Student: How does a nanobody hold a site that mixes acidic loops and basic strands with exposed aromatic and proline rings? Charges need partners, while rings need close packing. The target is the DsbD N-terminal domain-containing thiol:disulfide interchange protein from Terriglobia.

Target sequence: MRAKLTVSILAAALAAAAQPVQVLSVSAPVRTAAKRGGEAKLKLTLKLKDGYHVNSHTPNDDYLIPLRISWEKGPLEPIETVFPKPRLEKYPFSAKPVSVFSGAFEVTARFRVAASAPAGIMALSGKLRYQACTETMCLPPKTIDVKAPVEVVP

Starting nanobody: QVQLVESGGGLVQAGGSLRLSCAASGFTLNGYNTHWYRQAPGKEREWVAAITPDGTSPHYADSVKGRFTISRDNAKNTVYLQMNSLKPEDTAVYYCNVNEIPFHRRMGEYWGQGTQVTVSS

Computed backbone of the complex, before any changes:
């Protein structure tokens, strides 16, 4: 006697949540070379889709989520990350002007190359956190990966 | 475990009211800004309101100003969204979230199930 196995396929209808819109792109240099024990300097280009802005790295109200890059620990030790001067803009959703970036802008990252760093090409890795808004609505904050190749030379 | 749990959604007629709750476990809300977001079917999740840790500074999206009130009860470790004069366009799943300053960078990408609000015309 074979028992009939009724496979109740619980189709978890994964409600297809709308995929989060990614309105910020980051471009890194194709190659950056640096000596062991020296410094590397990388210019990242950040570009927002038209009609969007992000809170700057120095928002003027504490509930606003800042633009922030956090770098992964490794043979490339962060020294500083430099943002451009933000603009103050007035939006209907905020009583105060908001410190923002829009369009395309550069963020400069400086690193020390450890004397023990392996020679060759390695990836500098980080996380960029941002919150993008239009004039009338804000999206949830998003964290994206930032990667840039660095060639370590003896 | 760190959790935020939304509740209090339901079906309501246009012009009606609902009160949503955001209860925290595994941490205390009184150190963080707390936010409400909403997502209608086929639309981007959008910011609705925020409140400061001490409850003294509420902030609202323009679309809900004058109709919605955010508040907190730190003794109950809970944030509320009082929604009055509801419109069909307020129909969405509602989510709460905290500022990531005290959590790992990816906490803001964790979203629970939310609570459904449906406003019939």

Tutor: Every structure and binding outcome here is computed, not measured. Numbering is sequential along each chain, with no antibody scheme. Each round mutates the template, meaning the best design so far, and is compared with it.

Student: Round one makes N33D, E100A and I101V. The binder's Asn33, in CDR1, hydrogen-bonds to the backbone of target Asp62 and packs against target Tyr63. In CDR3, Glu100 forms a salt bridge with target Arg129, while Ile101 has no steady contact. Is the predicted binding stronger or weaker?

Tutor: Much weaker, with no reliable pose. Putting an acid beside an acidic loop and removing a salt bridge could both cost something, but their effects can't be separated.

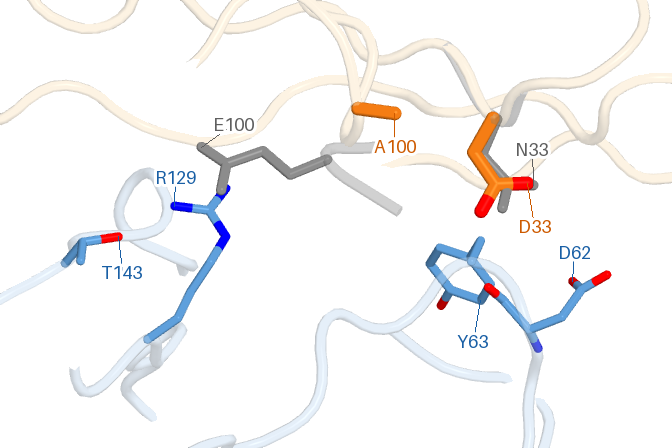
Overlay of N33D and E100A near target Asp62, Tyr63, Arg129 and Thr143, with old side chains gray, new ones orange and target residues blue. The close-ups each come from a single predicted structure, whose polar contacts are dashed; the text follows the consensus of the predictions, so the two can differ.

Student: Round two combines E100A, I101R and R105Y. Binder Glu100 pairs with target Arg129, Ile101 has no partner, and Arg105 grazes target Ser70. Does this help or hurt?

Tutor: It hurts predicted binding badly, and no placement is trustworthy. Trading an acid for a base near target Arg129 may be unfavorable, though nothing isolates that effect.

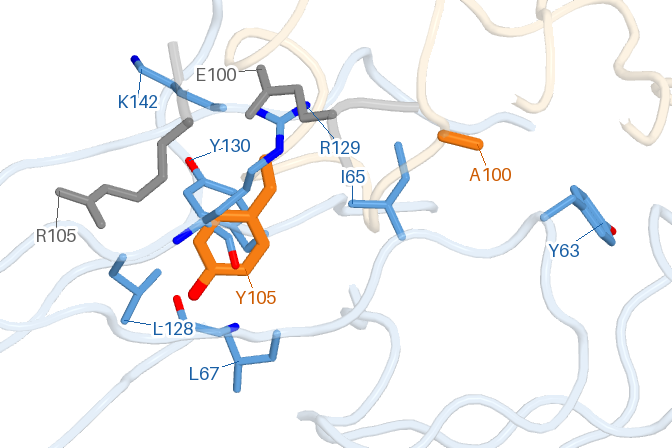
Overlay of R105Y and E100A with target residues including Tyr63, Arg68 and Arg129.

Student: Round three tries R105H alone, at that CDR3 position skimming target Ser70. Would you keep it or drop it?

Tutor: Drop it; predicted binding suffers greatly and the pose becomes uncertain. So faint a contact doesn't explain so large a loss.

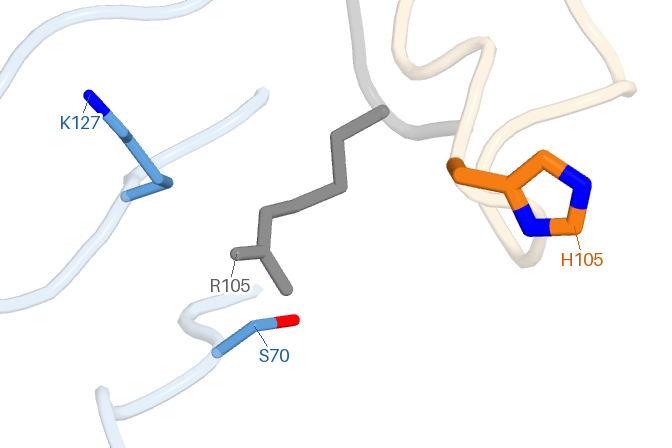
Overlay of R105H near target Ser70 and Lys127.

Student: Round four is A50V. The binder's Ala50, in CDR2, rests against target Tyr63. Would you expect it to destabilise the complex?

Tutor: Yes, the complex is likely destabilised severely, with no dependable pose. Valine adds two methyl groups, and I infer that there is little room for them beside the tyrosine ring.

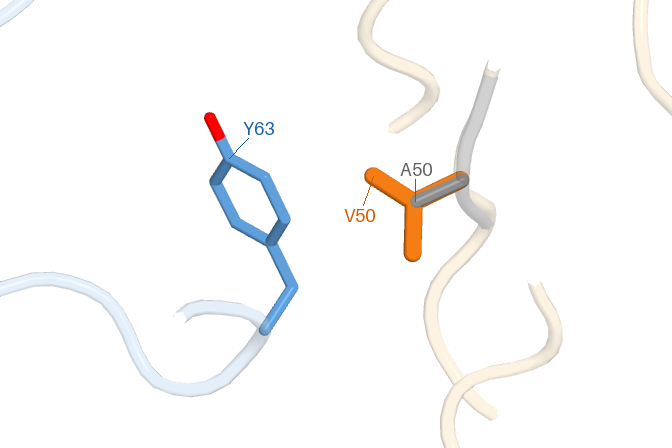
Overlay of A50V beside target Tyr63.

Student: Round five makes R105G, again where the binder's arginine brushes target Ser70. Is this a better binder than the template?

Tutor: No, it is predicted to be far poorer, and it finds no clear position. Histidine and glycine both fare badly here, so arginine may support the loop's shape in a way the contacts don't reveal.

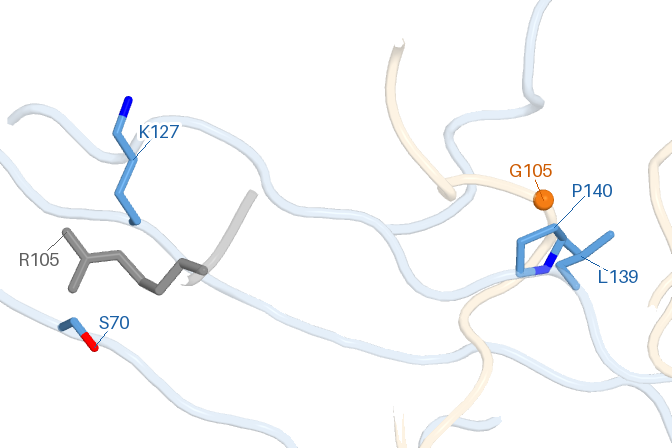
Overlay of R105G with target Ser70, Lys127, Leu139 and Pro140.

Student: Round six is H59N. The binder's His59, in CDR2, packs against target Tyr63. Does the mutation weaken or strengthen the grip?

Tutor: It sharply weakens the predicted grip, leaving the pose unresolved. Asparagine can mimic some of histidine's hydrogen bonding, but lacks the ring that probably suits the tyrosine.

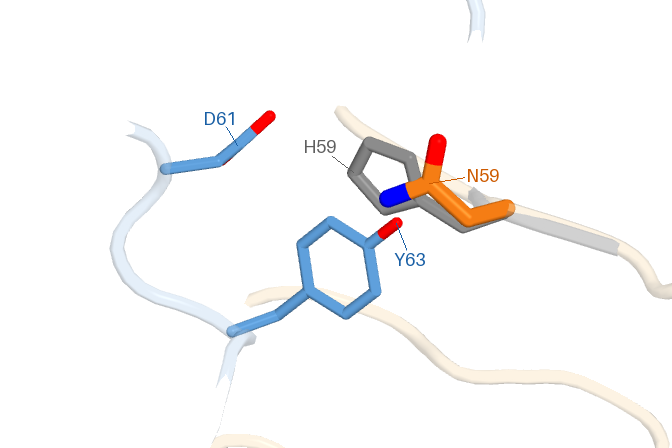
Overlay of H59N near target Asp61 and Tyr63.

Student: Round seven combines N33D, H59Y and E100D. Binder Asn33 bonds to the backbone of target Asp62, Asn33 and His59 both touch target Tyr63, and Glu100 pairs with target Arg129. Stronger or weaker?

Tutor: Far weaker in the prediction, without a credible pose. Tyrosine keeps a ring but is bigger, and aspartate at 100 keeps the charge but shortens its reach. Either could matter, as could the new acid at 33.

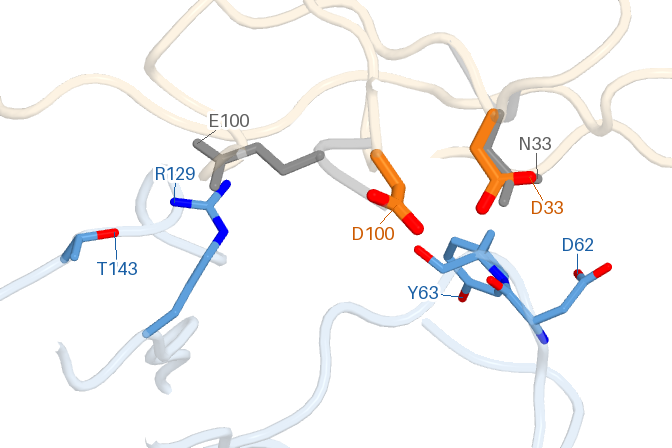
Overlay of N33D and E100D with target Asp62, Tyr63, Arg129 and Thr143.

Student: Round eight is T52R. The binder's Thr52, in CDR2, only just reaches target Asp62. Does it help or hurt?

Tutor: It helps predicted binding, and this becomes the template. Arg52 forms salt bridges with target Asp61 and Asp62, so a long, positive side chain seems to suit this acidic loop. Elsewhere, binder Asn99 gains a hydrogen bond to target Arg129, while Asn33 stops packing against target Tyr63.

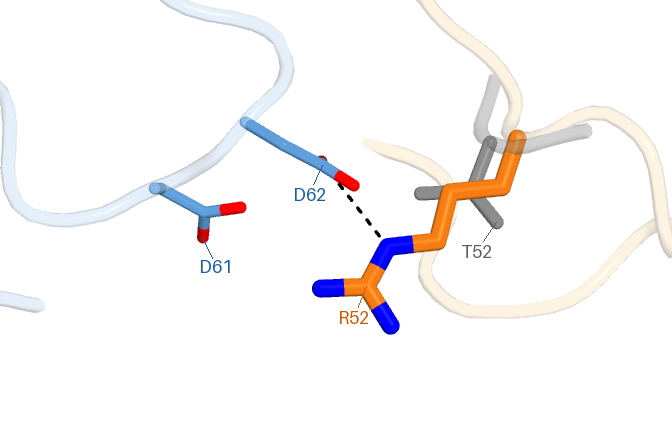
Close-up of T52R with target Asp61 and Asp62.

Student: Round nine makes N33P and R52L. Binder Asn33 bonds to the backbone of target Asp62, and Arg52 bridges both target aspartates. Keep or drop?

Tutor: Drop it; modelled binding falls steeply and no firm pose emerges. Leucine cannot form salt bridges, and proline cannot donate a hydrogen bond, so the pair plausibly loosens the hold on the acidic loop.

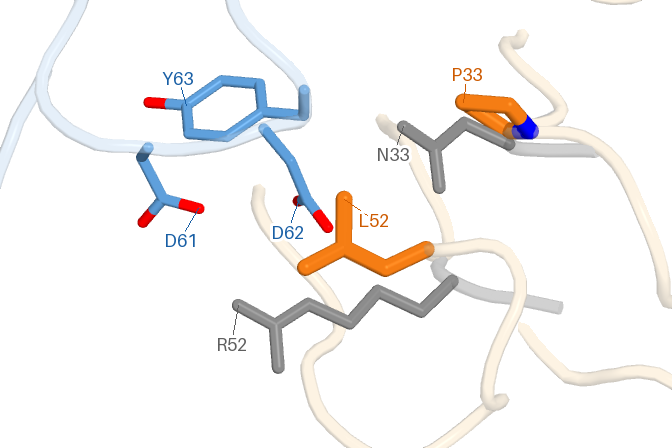
Overlay of R52L and N33P near target Asp61, Asp62 and Tyr63.

Student: Round ten tries H59Q, replacing the binder histidine that lies against target Tyr63. Would you expect destabilisation?

Tutor: Yes, the modelled complex is much less stable, and its arrangement is uncertain. Glutamine reaches farther than asparagine yet also fares badly, suggesting that a polar amide is no substitute for histidine's ring.

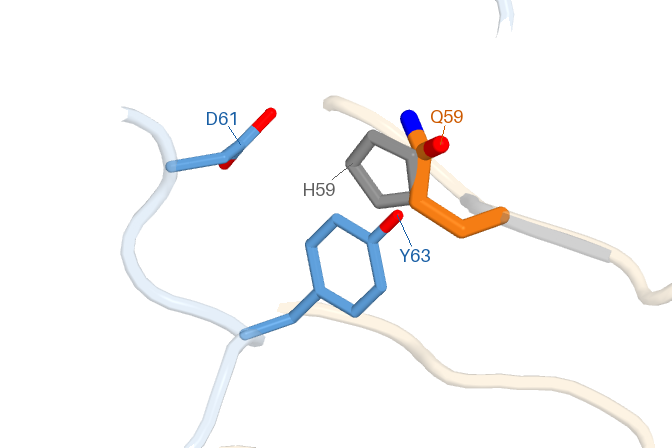
Overlay of H59Q near target Asp61 and Tyr63.

Student: Round eleven pairs R52K with N99L. Binder Arg52 bridges target Asp61 and Asp62, and Asn99, in CDR3, hydrogen-bonds to target Arg129. Does this beat the template?

Tutor: No, it is a much poorer binder by prediction, with no settled placement. Lysine retains the charge but lacks arginine's broad, forked tip, and leucine's side chain cannot hydrogen-bond. Either loss might be responsible.

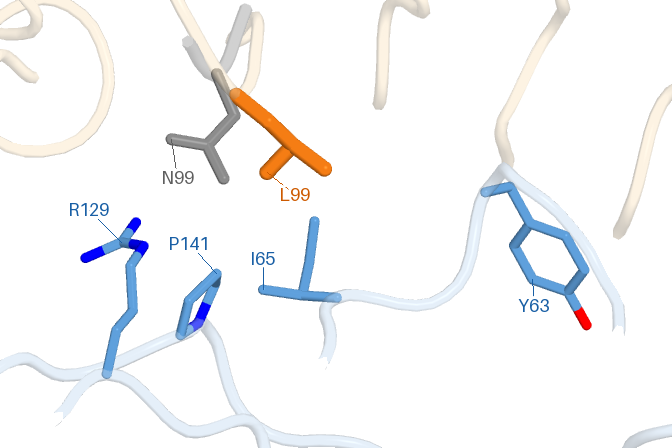
Overlay of N99L with target Tyr63, Ile65, Arg129 and Pro141.

Student: Round twelve is E109W. In this template, the binder's Glu109, in CDR3, forms a salt bridge with target Arg129. What happens to the grip?

Tutor: It is predicted to weaken greatly, and the pose is unreliable. Tryptophan removes the negative charge and adds a bulky ring, which may fit poorly beside that arginine.

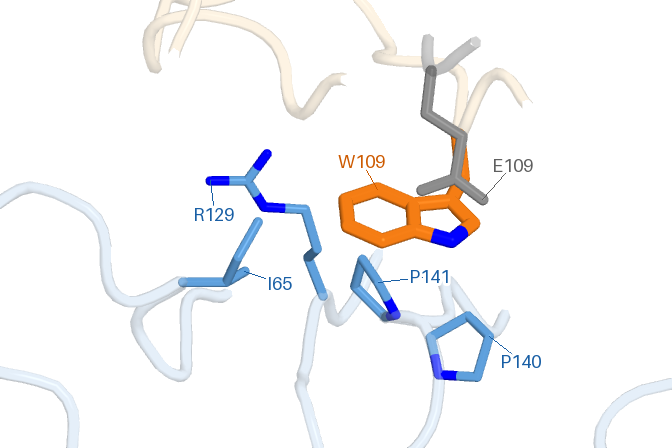
Overlay of E109W with target Ile65, Arg129, Pro140 and Pro141.

Student: Round thirteen makes P102N. The binder's Pro102, in CDR3, has no lasting contact with the target. Stronger or weaker?

Tutor: Stronger, as predicted, so it joins the template. Asn102 has no steady partner either, but neighbouring Phe103 now packs against target Pro66. Removing proline's backbone restraint may let the loop settle differently.

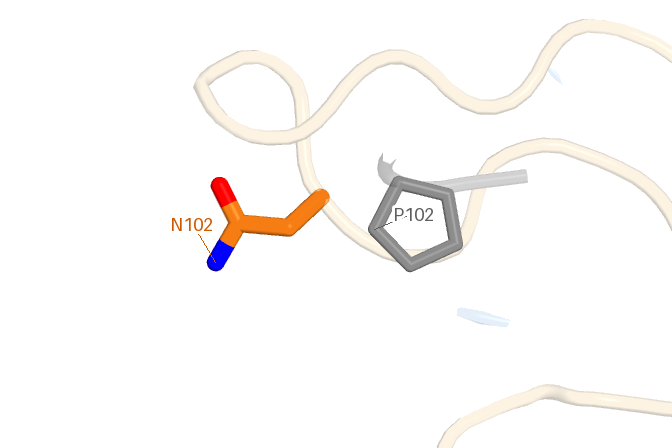
Overlay of P102N, with no target residue close enough to draw.

Student: Round fourteen combines H59I and N99M. Binder His59 touches target Tyr63, while Asn99 packs against target Ile65 and bonds to target Arg129. Help or hurt?

Tutor: It hurts considerably in the prediction, and no convincing pose remains. Both replacements are hydrophobic, but they give up a ring and a hydrogen-bonding amide. Earlier losses at 59 mean we can't simply blame methionine.

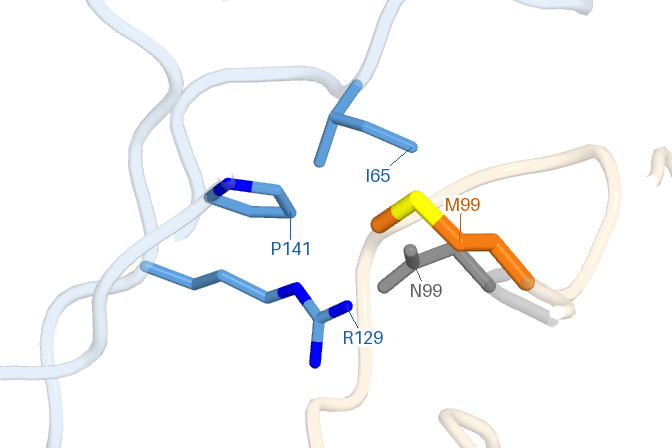
Overlay of N99M near target Ile65, Arg129 and Pro141.

Student: Round fifteen makes I101P and E109D. Binder Ile101 now grazes target Asp62, and Glu109 pairs with target Arg129. Keep or drop?

Tutor: Keep it; predicted binding improves, and both mutations carry forward. The backbone of Pro101 hydrogen-bonds to target Arg68, and binder Glu100 gains a backbone hydrogen bond with target Arg129. Asp109 loses the salt bridge and just brushes target Pro141, while binder Phe103 leaves target Pro66.

Proline may shape the loop favorably, though neither mutation is tested alone. The salt bridge looks dispensable here, which points toward bulk as tryptophan's problem at 109.

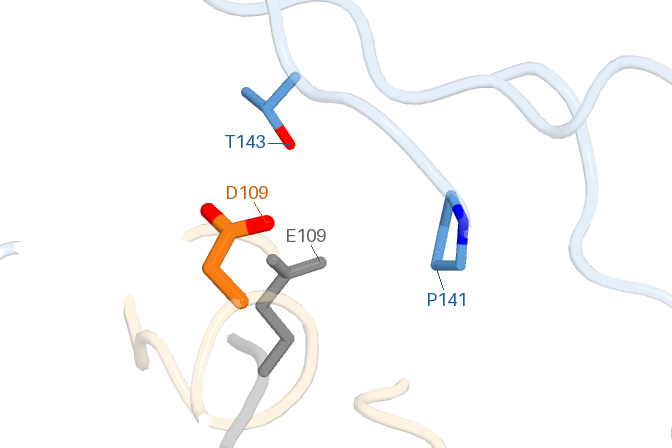
Overlay of E109D near target Pro141 and Thr143.

Student: Round sixteen pairs A50R with R52K. Binder Ala50 sits against target Tyr63, while Arg52 bridges target Asp61 and Asp62 and packs against the latter. Would this destabilise the complex?

Tutor: Yes, the prediction is for a large loss of stability, with no well-defined pose. As with valine, crowding at 50 is a plausible cause. Lysine at 52 appears only alongside other mutations, so its own cost is unknown.

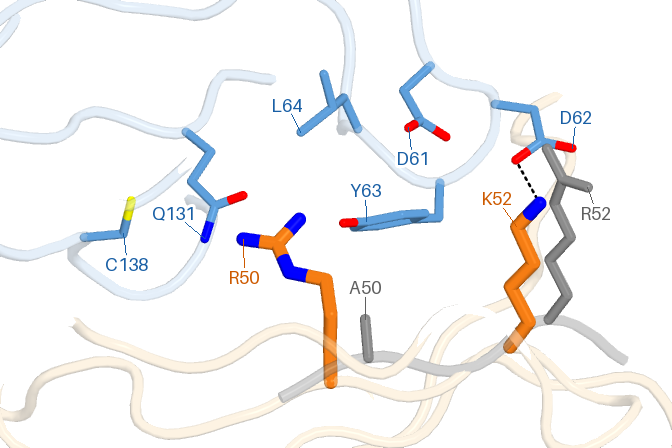
Close-up of R52K and A50R with target residues including Asp61, Asp62 and Tyr63.

Student: Round seventeen makes F103D, R106P and M107D in CDR3. Binder Phe103 now packs against target Arg68, Ile69, Ser70, Leu128 and Arg129, while Arg106 and Met107 have no steady contacts. Is this a better binder than the template?

Tutor: Yes, it is predicted to be better, and all three are kept. The pose shifts. Neither new aspartate has a steady partner, and Pro106 only skims target Thr143. The backbone hydrogen bonds of binder Glu100 and Pro101 disappear, as does Arg52's packing against target Asp62.

These contacts don't explain the gain. A more negative loop might suit the target's basic strands, but that is conjecture, and no single mutation can take the credit.

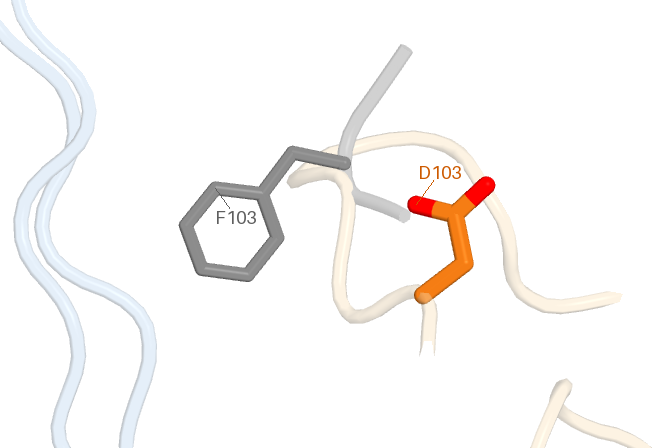
Overlay of F103D, with no target residue near enough to draw.

Student: Which design is best overall?

Tutor: That one, carrying T52R, I101P, P102N, F103D, R106P, M107D and E109D. It is predicted to bind far better than the starting nanobody, with a confidently modelled interface.

Final sequence: QVQLVESGGGLVQAGGSLRLSCAASGFTLNGYNTHWYRQAPGKEREWVAAIRPDGTSPHYADSVKGRFTISRDNAKNTVYLQMNSLKPEDTAVYYCNVNEPNDHRPDGDYWGQGTQVTVSS

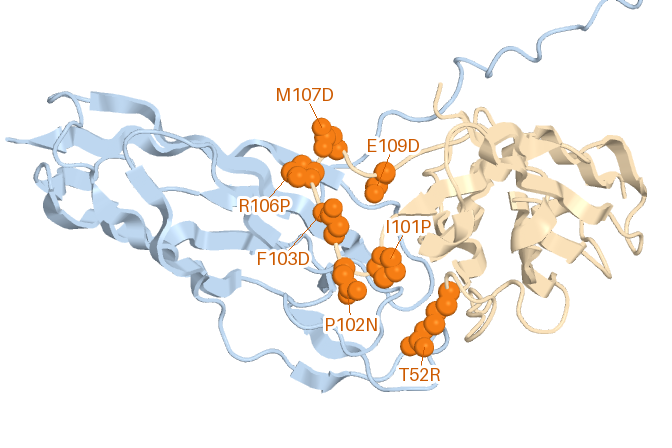
The whole final complex, with the target pale blue, the binder pale orange and side chains that differ from the start as orange spheres.

Student: So what does this target want from a binder?

Tutor: The predictions favor a snug enclosure for target Tyr63, formed in the final design by binder Asn33, His35, Trp47, Ala50 and His59. Position 50 seems to need a small side chain, and 59 does best with histidine. Beside them, Arg52 supplies a long, positive partner for target Asp61 and Asp62.

The framework carries much of the remaining interface, although no round tests it. Binder Tyr37, Arg45 and Trp111 pack against target Pro140, and Tyr37 also hydrogen-bonds to target Gln131. Binder Trp47 pairs backbones with target Cys138, Glu44 bonds to the backbone of target Val21, and the binder's own Asp62 and Lys65 meet target Pro92.

In CDR3, the predictions favor a small acid at 109, which in the final pose forms a salt bridge with target Arg129, and proline at 101, which packs against target Asp62. Mutations can pay here without adding direct contacts, perhaps through loop shape. The predictions argue against enlarging Ala50, replacing His59 or Arg105, or putting tryptophan at 109. Acid at 33 and hydrophobic side chains at 99 also warrant caution, though they appear only in combinations.